# Reading a designed interface, one side chain at a time

The target is the RTX toxin-activating lysine-acyltransferase from Glaesserella parasuis.

Target sequence: MLIDNIEIICPAVYPKDAYSSAEVFGSMIWLWSKFDYYSEAALGEASELILATITSKNFALFCQAGQPVGYVNWAWLDKDQAEKCKLKQLSYRQLIDCQEKGEDKQLWILSWFCLSEKSNHFTMYRLLNKVIFKGIKVHFSYHKSAEGSLSRFYTKQC

Starting binder, a 75-residue minibinder: MDYDKLSKEEKRQLFLFIALFLGRNDDDDDDDDDENARQVRYAIRIYELDEDVDDYDMDVVLDDDGKSKLTVTRR

Predicted structure:
Amino acid sequence: MLIDNIEIICPAVYPKDAYSSAEVFGSMIWLWSKFDYYSEAALGEASELILATITSKNFALFCQAGQPVGYVNWAWLDKDQAEKCKLKQLSYRQLIDCQEKGEDKQLWILSWFCLSEKSNHFTMYRLLNKVIFKGIKVHFSYHKSAEGSLSRFYTKQC
Amino acid sequence: MDYDKLSKEEKRQLFLFIALFLGRNDDDDDDDDDENARQVRYAIRIYELDEDVDDYDMDVVLDDDGKSKLTVTRR
């Protein structure tokens, strides 16, 4: 799908759109290489996590002029899984496997990437709000260990 | 995600993600006296001026109407 000169690859929103899983894999591995937090992963580990993400179909990849500009992926967690996620009791790999949407489940963003340019940030985040997560309550967290493992939890009604 | 493992640039990107995606409402207007719109502009300026985002606290809560309320405070 093309919106605001951004190509969107998102099977959850556009299930009839064709895409190359190999191209998505290449785009995601390349994006990982641009961020220090992700670039330290062993190739085998990164490949496993990215392939699991693609298989889950819980991702949105954004491209401009044939080049990746960012992506997000998410999990669908029931109440018990969401509490474990908040407590860091589920691995990233286990979270990817929580892939089935449901009425009693919460959407939790697992990773996000957005390269460079401020205009791309505005466009990507607007598309997340209005297209990808439209009508969905979204959850996100990070864990700050410098202050005794203080955690931050965010909720957004899109 | 482990905040302590993020580089300075990744922390700046997270700061902007929270402001633009989690904190901003679709009906925010830069010309309005809306407090949330002012907080979003403040966060964007912190990012644009390349300030140390660790000097700031950012919080987002939902109000009774389900709208985001962004608060940016200097430590």

Nothing here has been tested at the bench: the structures are computed, and so is every effect on binding.

## Helix 1, the N-terminal loop and strand 2

We begin with F21Y. In the starting design, F21 sits on the binder's helix 1 and reaches into a largely greasy part of the target, touching I109, Y125, L128, N129, F133, V138 and C158. The substitution keeps the ring and adds a hydroxyl. F21Y: a worse binder, by prediction, so the parent stays as it is. Y21 still packs against I109, Y125, L128, N129 and C158, and its backbone now hydrogen-bonds to K156, but contact with F133 and V138 is gone. A likely reason is that a polar hydroxyl is poorly suited to such hydrophobic surroundings.

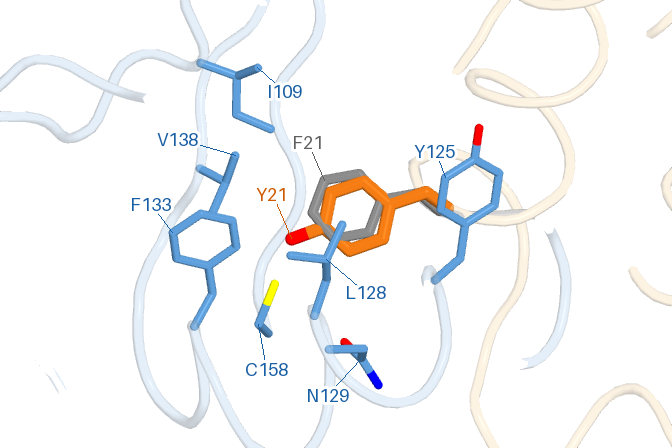
F21Y, with the old side chain in gray, the new one in orange and target residues including Y125, L128, F133 and V138 in blue. The close-ups each come from a single predicted structure, whose polar contacts are dashed; the text goes by what most predictions agree on, which may be fewer bonds.

Next, Y3H. Y3 lies in the binder's N-terminal loop, where its ring rests on the target's Y142 and K144 while its backbone pairs with the backbone of H143. Status of Y3H: predicted affinity diminished versus the running best. The parent is unchanged. H3 keeps the backbone pairing and the contact with Y142, but loses K144. Nearby, M1 lets go of F140 and Y142. Histidine is smaller and more polar than tyrosine, so it probably covers this surface less well.

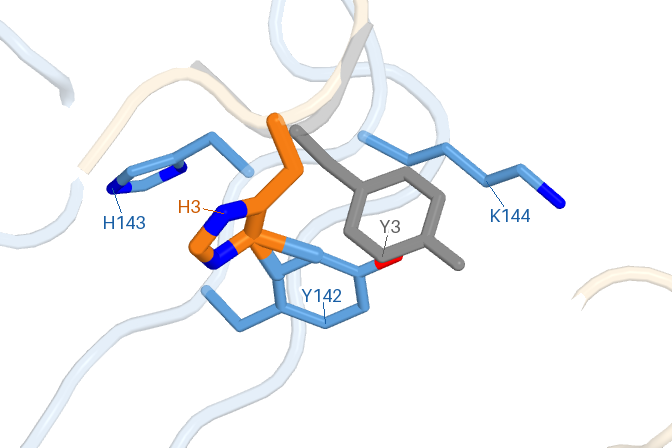
Y3H beside the target's Y142, H143 and K144.

The third variant is S68F, on the binder's strand 2. S68 is at the margin of the interface, only just within reach of the target's K156, and the substitution puts a large aromatic ring there. Variant S68F on the binder; affinity is predicted to decrease relative to the parent, which we keep. F68 does make new contacts, with T155 and K156. At the same time, the binder's L62 loses its own contact with T155. Perhaps the bulky ring disturbs a neighbor that was already doing that job.

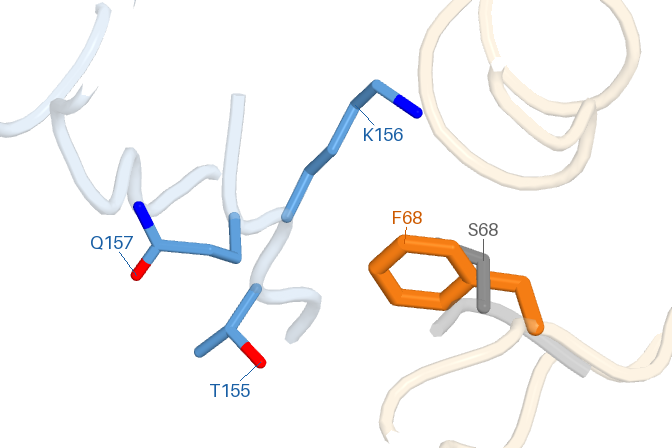
S68F beside the target's T155, K156 and Q157.

## Charges near D36 and K130

Now E10K, which reverses a charge on helix 1. E10 packs against the target's F35, D36 and Y37, and its side chain hydrogen-bonds to the backbone of D36 and Y37. E10K: no change in binding, according to the model, and the parent is retained. K10 still touches F35, but turns to W112, packing on it and hydrogen-bonding to its backbone. Lysine is also long and polar, so it seems able to replace one set of partners with another.

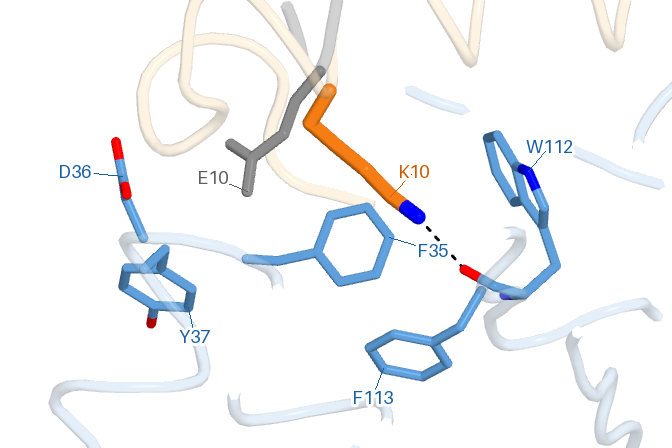
E10K beside the target's F35, D36, Y37, W112 and F113.

D26N is a subtler change, in a loop of the binder. D26 lies against the target's K130, and the substitution removes its negative charge while barely altering its size. Status of D26N: predicted affinity greatly diminished versus the running best. The parent stands. The binder now sits differently on the target, with the side chain of N26 hydrogen-bonding to the backbone of D36. Losing a negative charge that suits positive K130 may contribute, though a shift of the whole binder is hard to pin on one contact.

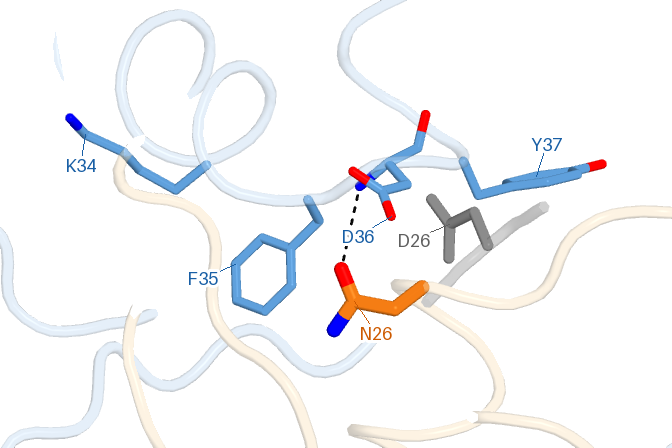
D26N, with the old binder laid onto the new pose, beside the target's K34, F35, D36 and Y37.

Back to position 10 for E10D. The parent still has E10, with its contacts to F35, D36 and Y37 and its hydrogen bonds to the backbone of the last two. Aspartate keeps the charge but is one carbon shorter. Variant E10D on the binder; affinity is predicted to fall steeply relative to the parent, which carries on unchanged. The model no longer settles on a trustworthy placement, so there are no new contacts to read. Since the long lysine is tolerated here, reach may matter more than the sign of the charge.

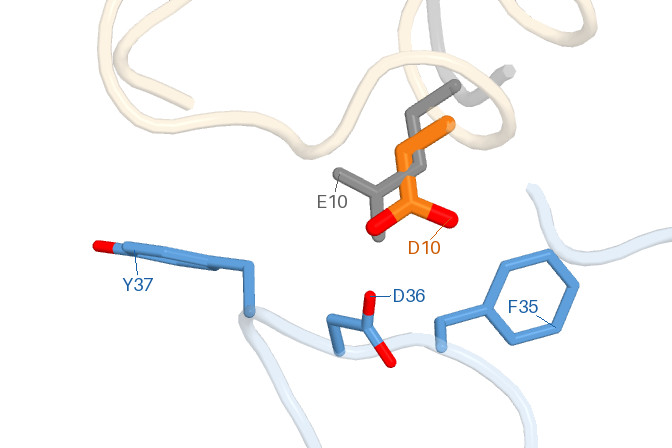
E10D beside the target's F35, D36 and Y37.

## Around W112, Y125 and F140

F17Y is on helix 1, where F17 packs against three aromatic residues of the target: W112, Y125 and F140. The substitution adds one hydroxyl to the ring. F17Y: a better binder, the model predicts, and Y17 is carried forward into the new parent. Y17 touches the same three residues as before, so its own contacts don't explain the gain. Elsewhere, the backbone of the binder's D2 picks up a hydrogen bond to Y37, and the side chain of Y47 picks up one to the backbone of S116. Whether those matter is open.

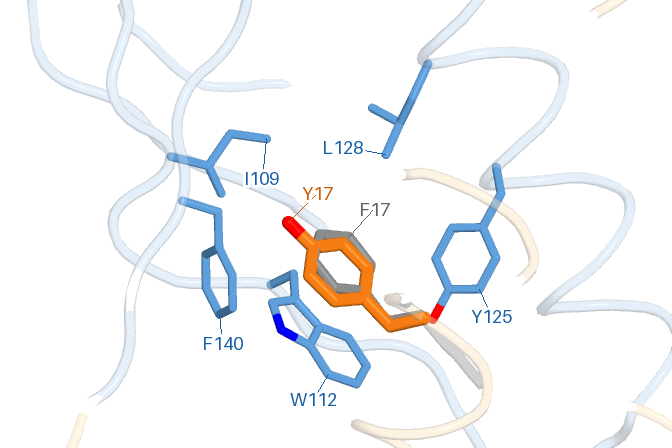
F17Y beside the target's I109, W112, Y125, L128 and F140.

With Y17 in place, we turn to M58L on the binder's strand 1. In this parent, M58 contributes through its backbone, which hydrogen-bonds to the target's R152 and Y154. Status of M58L: affinity retained from the running best, as predicted. The parent keeps M58. L58 holds the backbone hydrogen bond to Y154 and drops the one to R152. Both side chains are hydrophobic and similar in size, so a small effect is unsurprising.

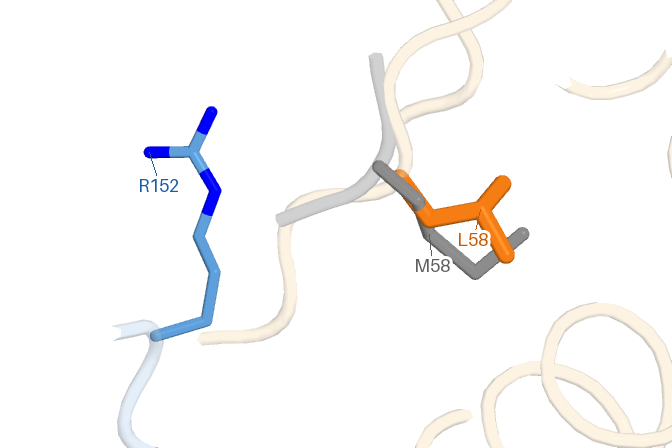
M58L beside the target's R152.

Y17H returns to the residue just introduced. Y17 packs on W112, Y125 and F140, and the substitution offers a smaller, more polar ring. Variant Y17H on the binder; predicted affinity decreases relative to the parent, so Y17 stays. H17 gains hydrogen bonds to W112 and Y125 and still packs on both, but it no longer reaches F140. The likely lesson is that the new hydrogen bonds don't make up for lost aromatic surface.

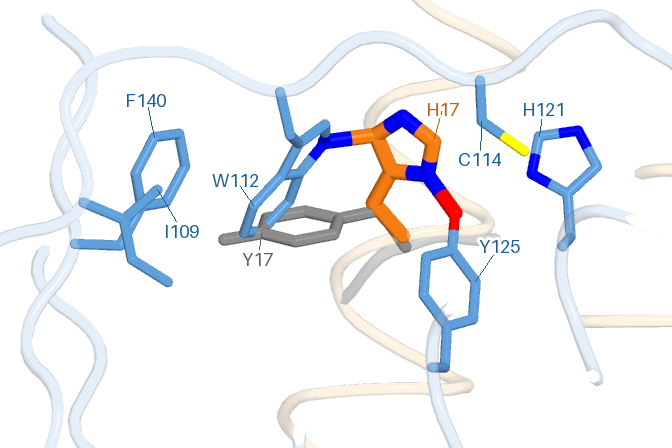
Y17H beside target residues including W112, H121, Y125 and F140.

## Helix 1 facing H121, F122 and Y125

L20 is one turn further along helix 1, packed on the target's H121, F122 and Y125. L20H replaces a greasy side chain with a polar ring. L20H: a far worse binder, by prediction, and the parent keeps its leucine. H20 still touches F122 and Y125 but loses H121, and the neighboring F21 loses V138. Histidine's polarity is probably a poor match for this hydrophobic contact.

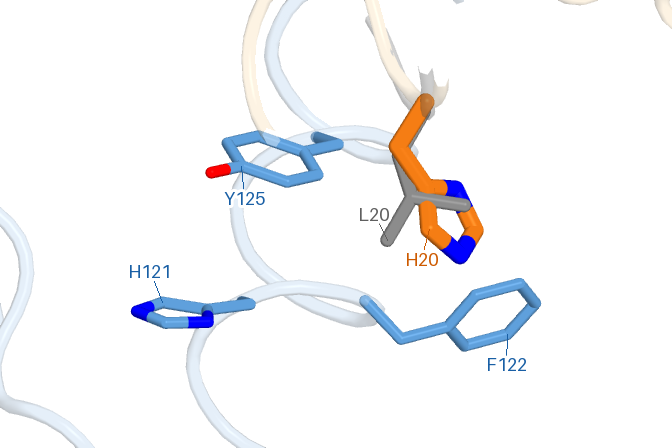
L20H beside the target's H121, F122 and Y125.

L20I tries the same position with no change in polarity. Isoleucine has the same atoms as the L20 that packs on H121, F122 and Y125, but branches closer to the backbone. Status of L20I: affinity much diminished versus the running best, in the model's estimate. L20 remains. No dependable placement comes back, so there are no contacts to compare. Shape, as well as greasiness, appears to count here.

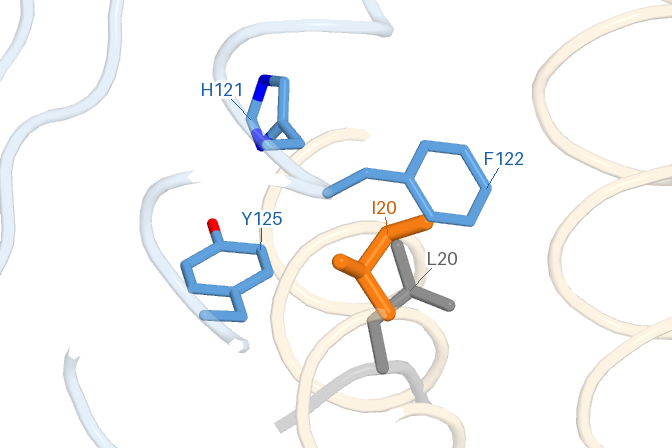
L20I, with the variant laid onto the earlier design's pose, beside the target's H121, F122 and Y125.

Q13D is nearer the start of helix 1. Q13 is neutral and packs on the target's W112 and H121; aspartate is shorter and negatively charged. Variant Q13D on the binder; affinity is expected to drop sharply relative to the parent, which is kept. The binder takes up a different pose, in which D13 forms a salt bridge with K156 and a hydrogen bond with Y125. Those are attractive contacts on paper, but the new charge may no longer suit the original spot beside W112.

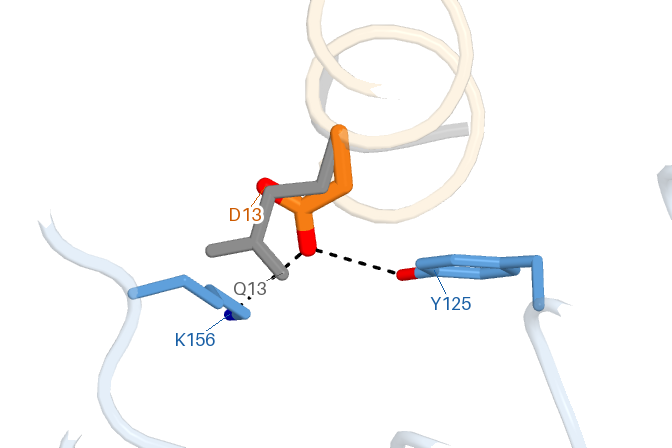
Q13D, with the old binder laid onto the new pose, beside the target's Y125 and K156.

## K156, H121 and D36

S68V takes us back to strand 2, where S68 just grazes the target's K156. Valine is only a little larger, but it is hydrophobic. S68V: a far worse binder, the model predicts, so S68 stays. V68 grazes K156 just as serine did, and no other contact changes. The contacts, in short, don't explain this result.

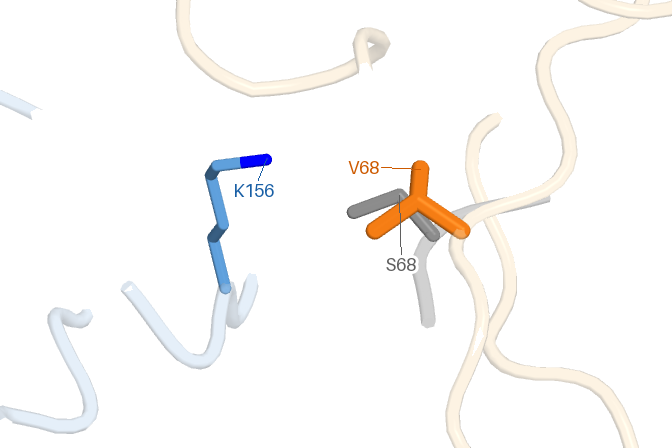
S68V beside the target's K156.

L16H is on helix 1, where L16 packs on the target's H121. The substitution puts a histidine opposite a histidine. Status of L16H: predicted affinity strongly diminished versus the running best. The parent keeps L16. The model offers no reliable placement, and so no new contacts. Replacing a hydrophobic side chain with a polar one is the plausible culprit.

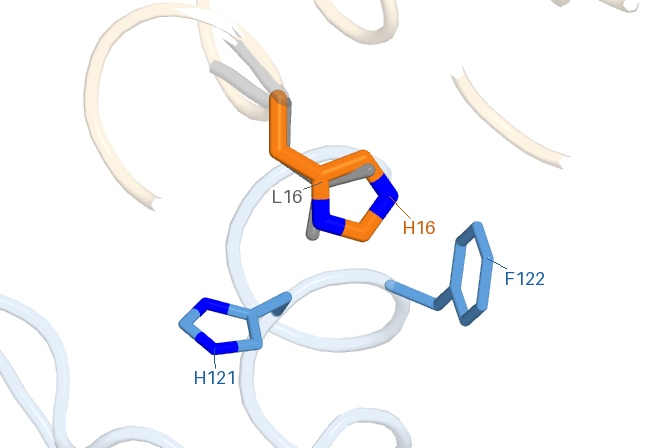
L16H beside the target's H121 and F122.

S7K is in the loop leading into helix 1, where S7 rests on the target's D36. Lysine brings a positive charge towards a negative one. Variant S7K on the binder; affinity is nevertheless predicted to decrease greatly relative to the parent, and S7 is kept. K7 still packs on D36, but no salt bridge appears. Around it, L6 loses Y37 and the backbone of D2 loses its hydrogen bond to Y37. The longer side chain may unsettle this loop, though the contacts alone don't prove it.

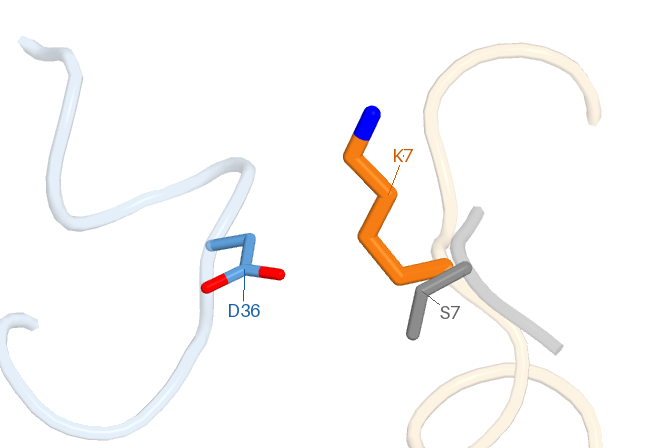
S7K beside the target's D36.

## Helix 1 facing F140 and Y154

L22F is towards the end of helix 1. L22 packs on the target's F140 and Y154, and the substitution exchanges it for a larger, aromatic side chain. L22F: a better binder, by prediction, and F22 joins Y17 in the parent. F22 keeps both old contacts and adds V138, H139, T155 and K156. The likely reason is simple: a bigger hydrophobic surface covers more of the target.

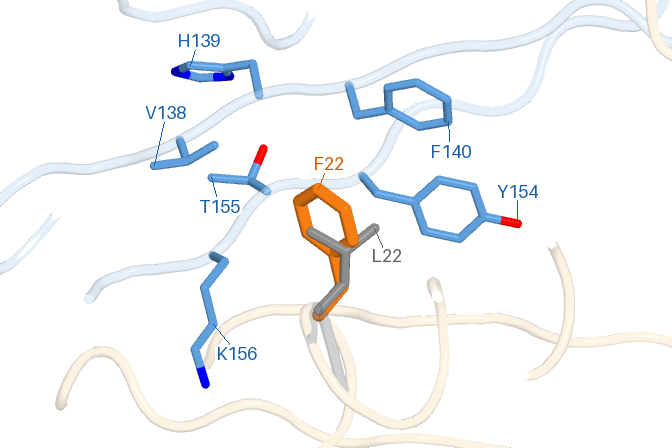
L22F beside the target's V138, H139, F140, Y154, T155 and K156.

Y17F now undoes the earlier substitution in the presence of F22. Y17 packs on W112, Y125 and F140, as before. Status of Y17F: affinity retained from the running best, the model predicts. The parent keeps Y17. F17 touches the same three residues, M1 gains W112 and F22 loses H139. In this setting, the hydroxyl seems to make little difference.

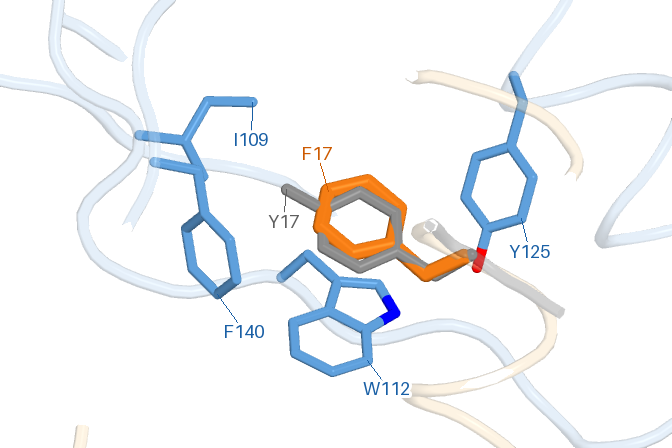
Y17F beside the target's I109, W112, Y125 and F140.

The best design overall is therefore the parent carrying F17Y and L22F, predicted to bind far better than the starting design.

Final binder: MDYDKLSKEEKRQLFLYIALFFGRNDDDDDDDDDENARQVRYAIRIYELDEDVDDYDMDVVLDDDGKSKLTVTRR

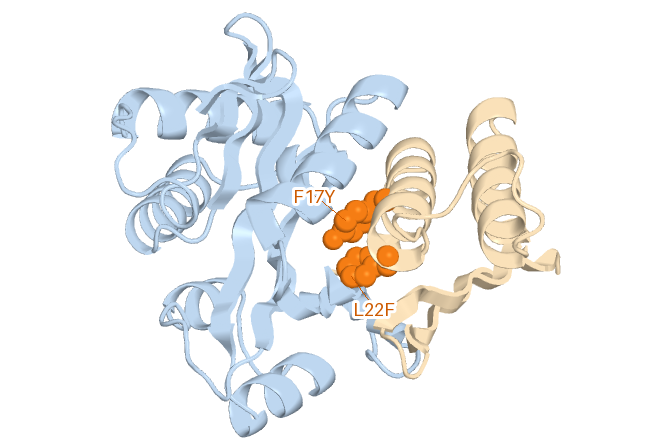
The whole final complex, with the target in pale blue, the binder in pale orange and the side chains that differ from the start as orange spheres.

## What this target wants from a binder

The predictions favor a hydrophobic helix 1 laid across the target's aromatic and greasy surface. Position 22 wants a large aromatic: phenylalanine beats leucine. Position 21 prefers phenylalanine to tyrosine. Position 17 wants a full aromatic ring rather than histidine; tyrosine helps at first, yet phenylalanine does as well once F22 is present. Positions 16 and 20 favor leucine, and at 20 even isoleucine fails.

Around these, polar residues need the right length and charge. Position 10 accepts glutamate or lysine, but not the shorter aspartate. Position 26 favors aspartate over asparagine near K130, and position 13 favors neutral glutamine over aspartate. In the N-terminal loop, tyrosine suits position 3 better than histidine, and serine suits position 7 better than lysine, despite D36 nearby.

At the edge, position 58 takes methionine or leucine, while position 68 favors serine over phenylalanine or valine, for reasons the contacts leave unclear. The predictions advise against putting polar groups into the greasy face of helix 1, and against assuming that an added contact, or an opposite charge nearby, will bring tighter binding.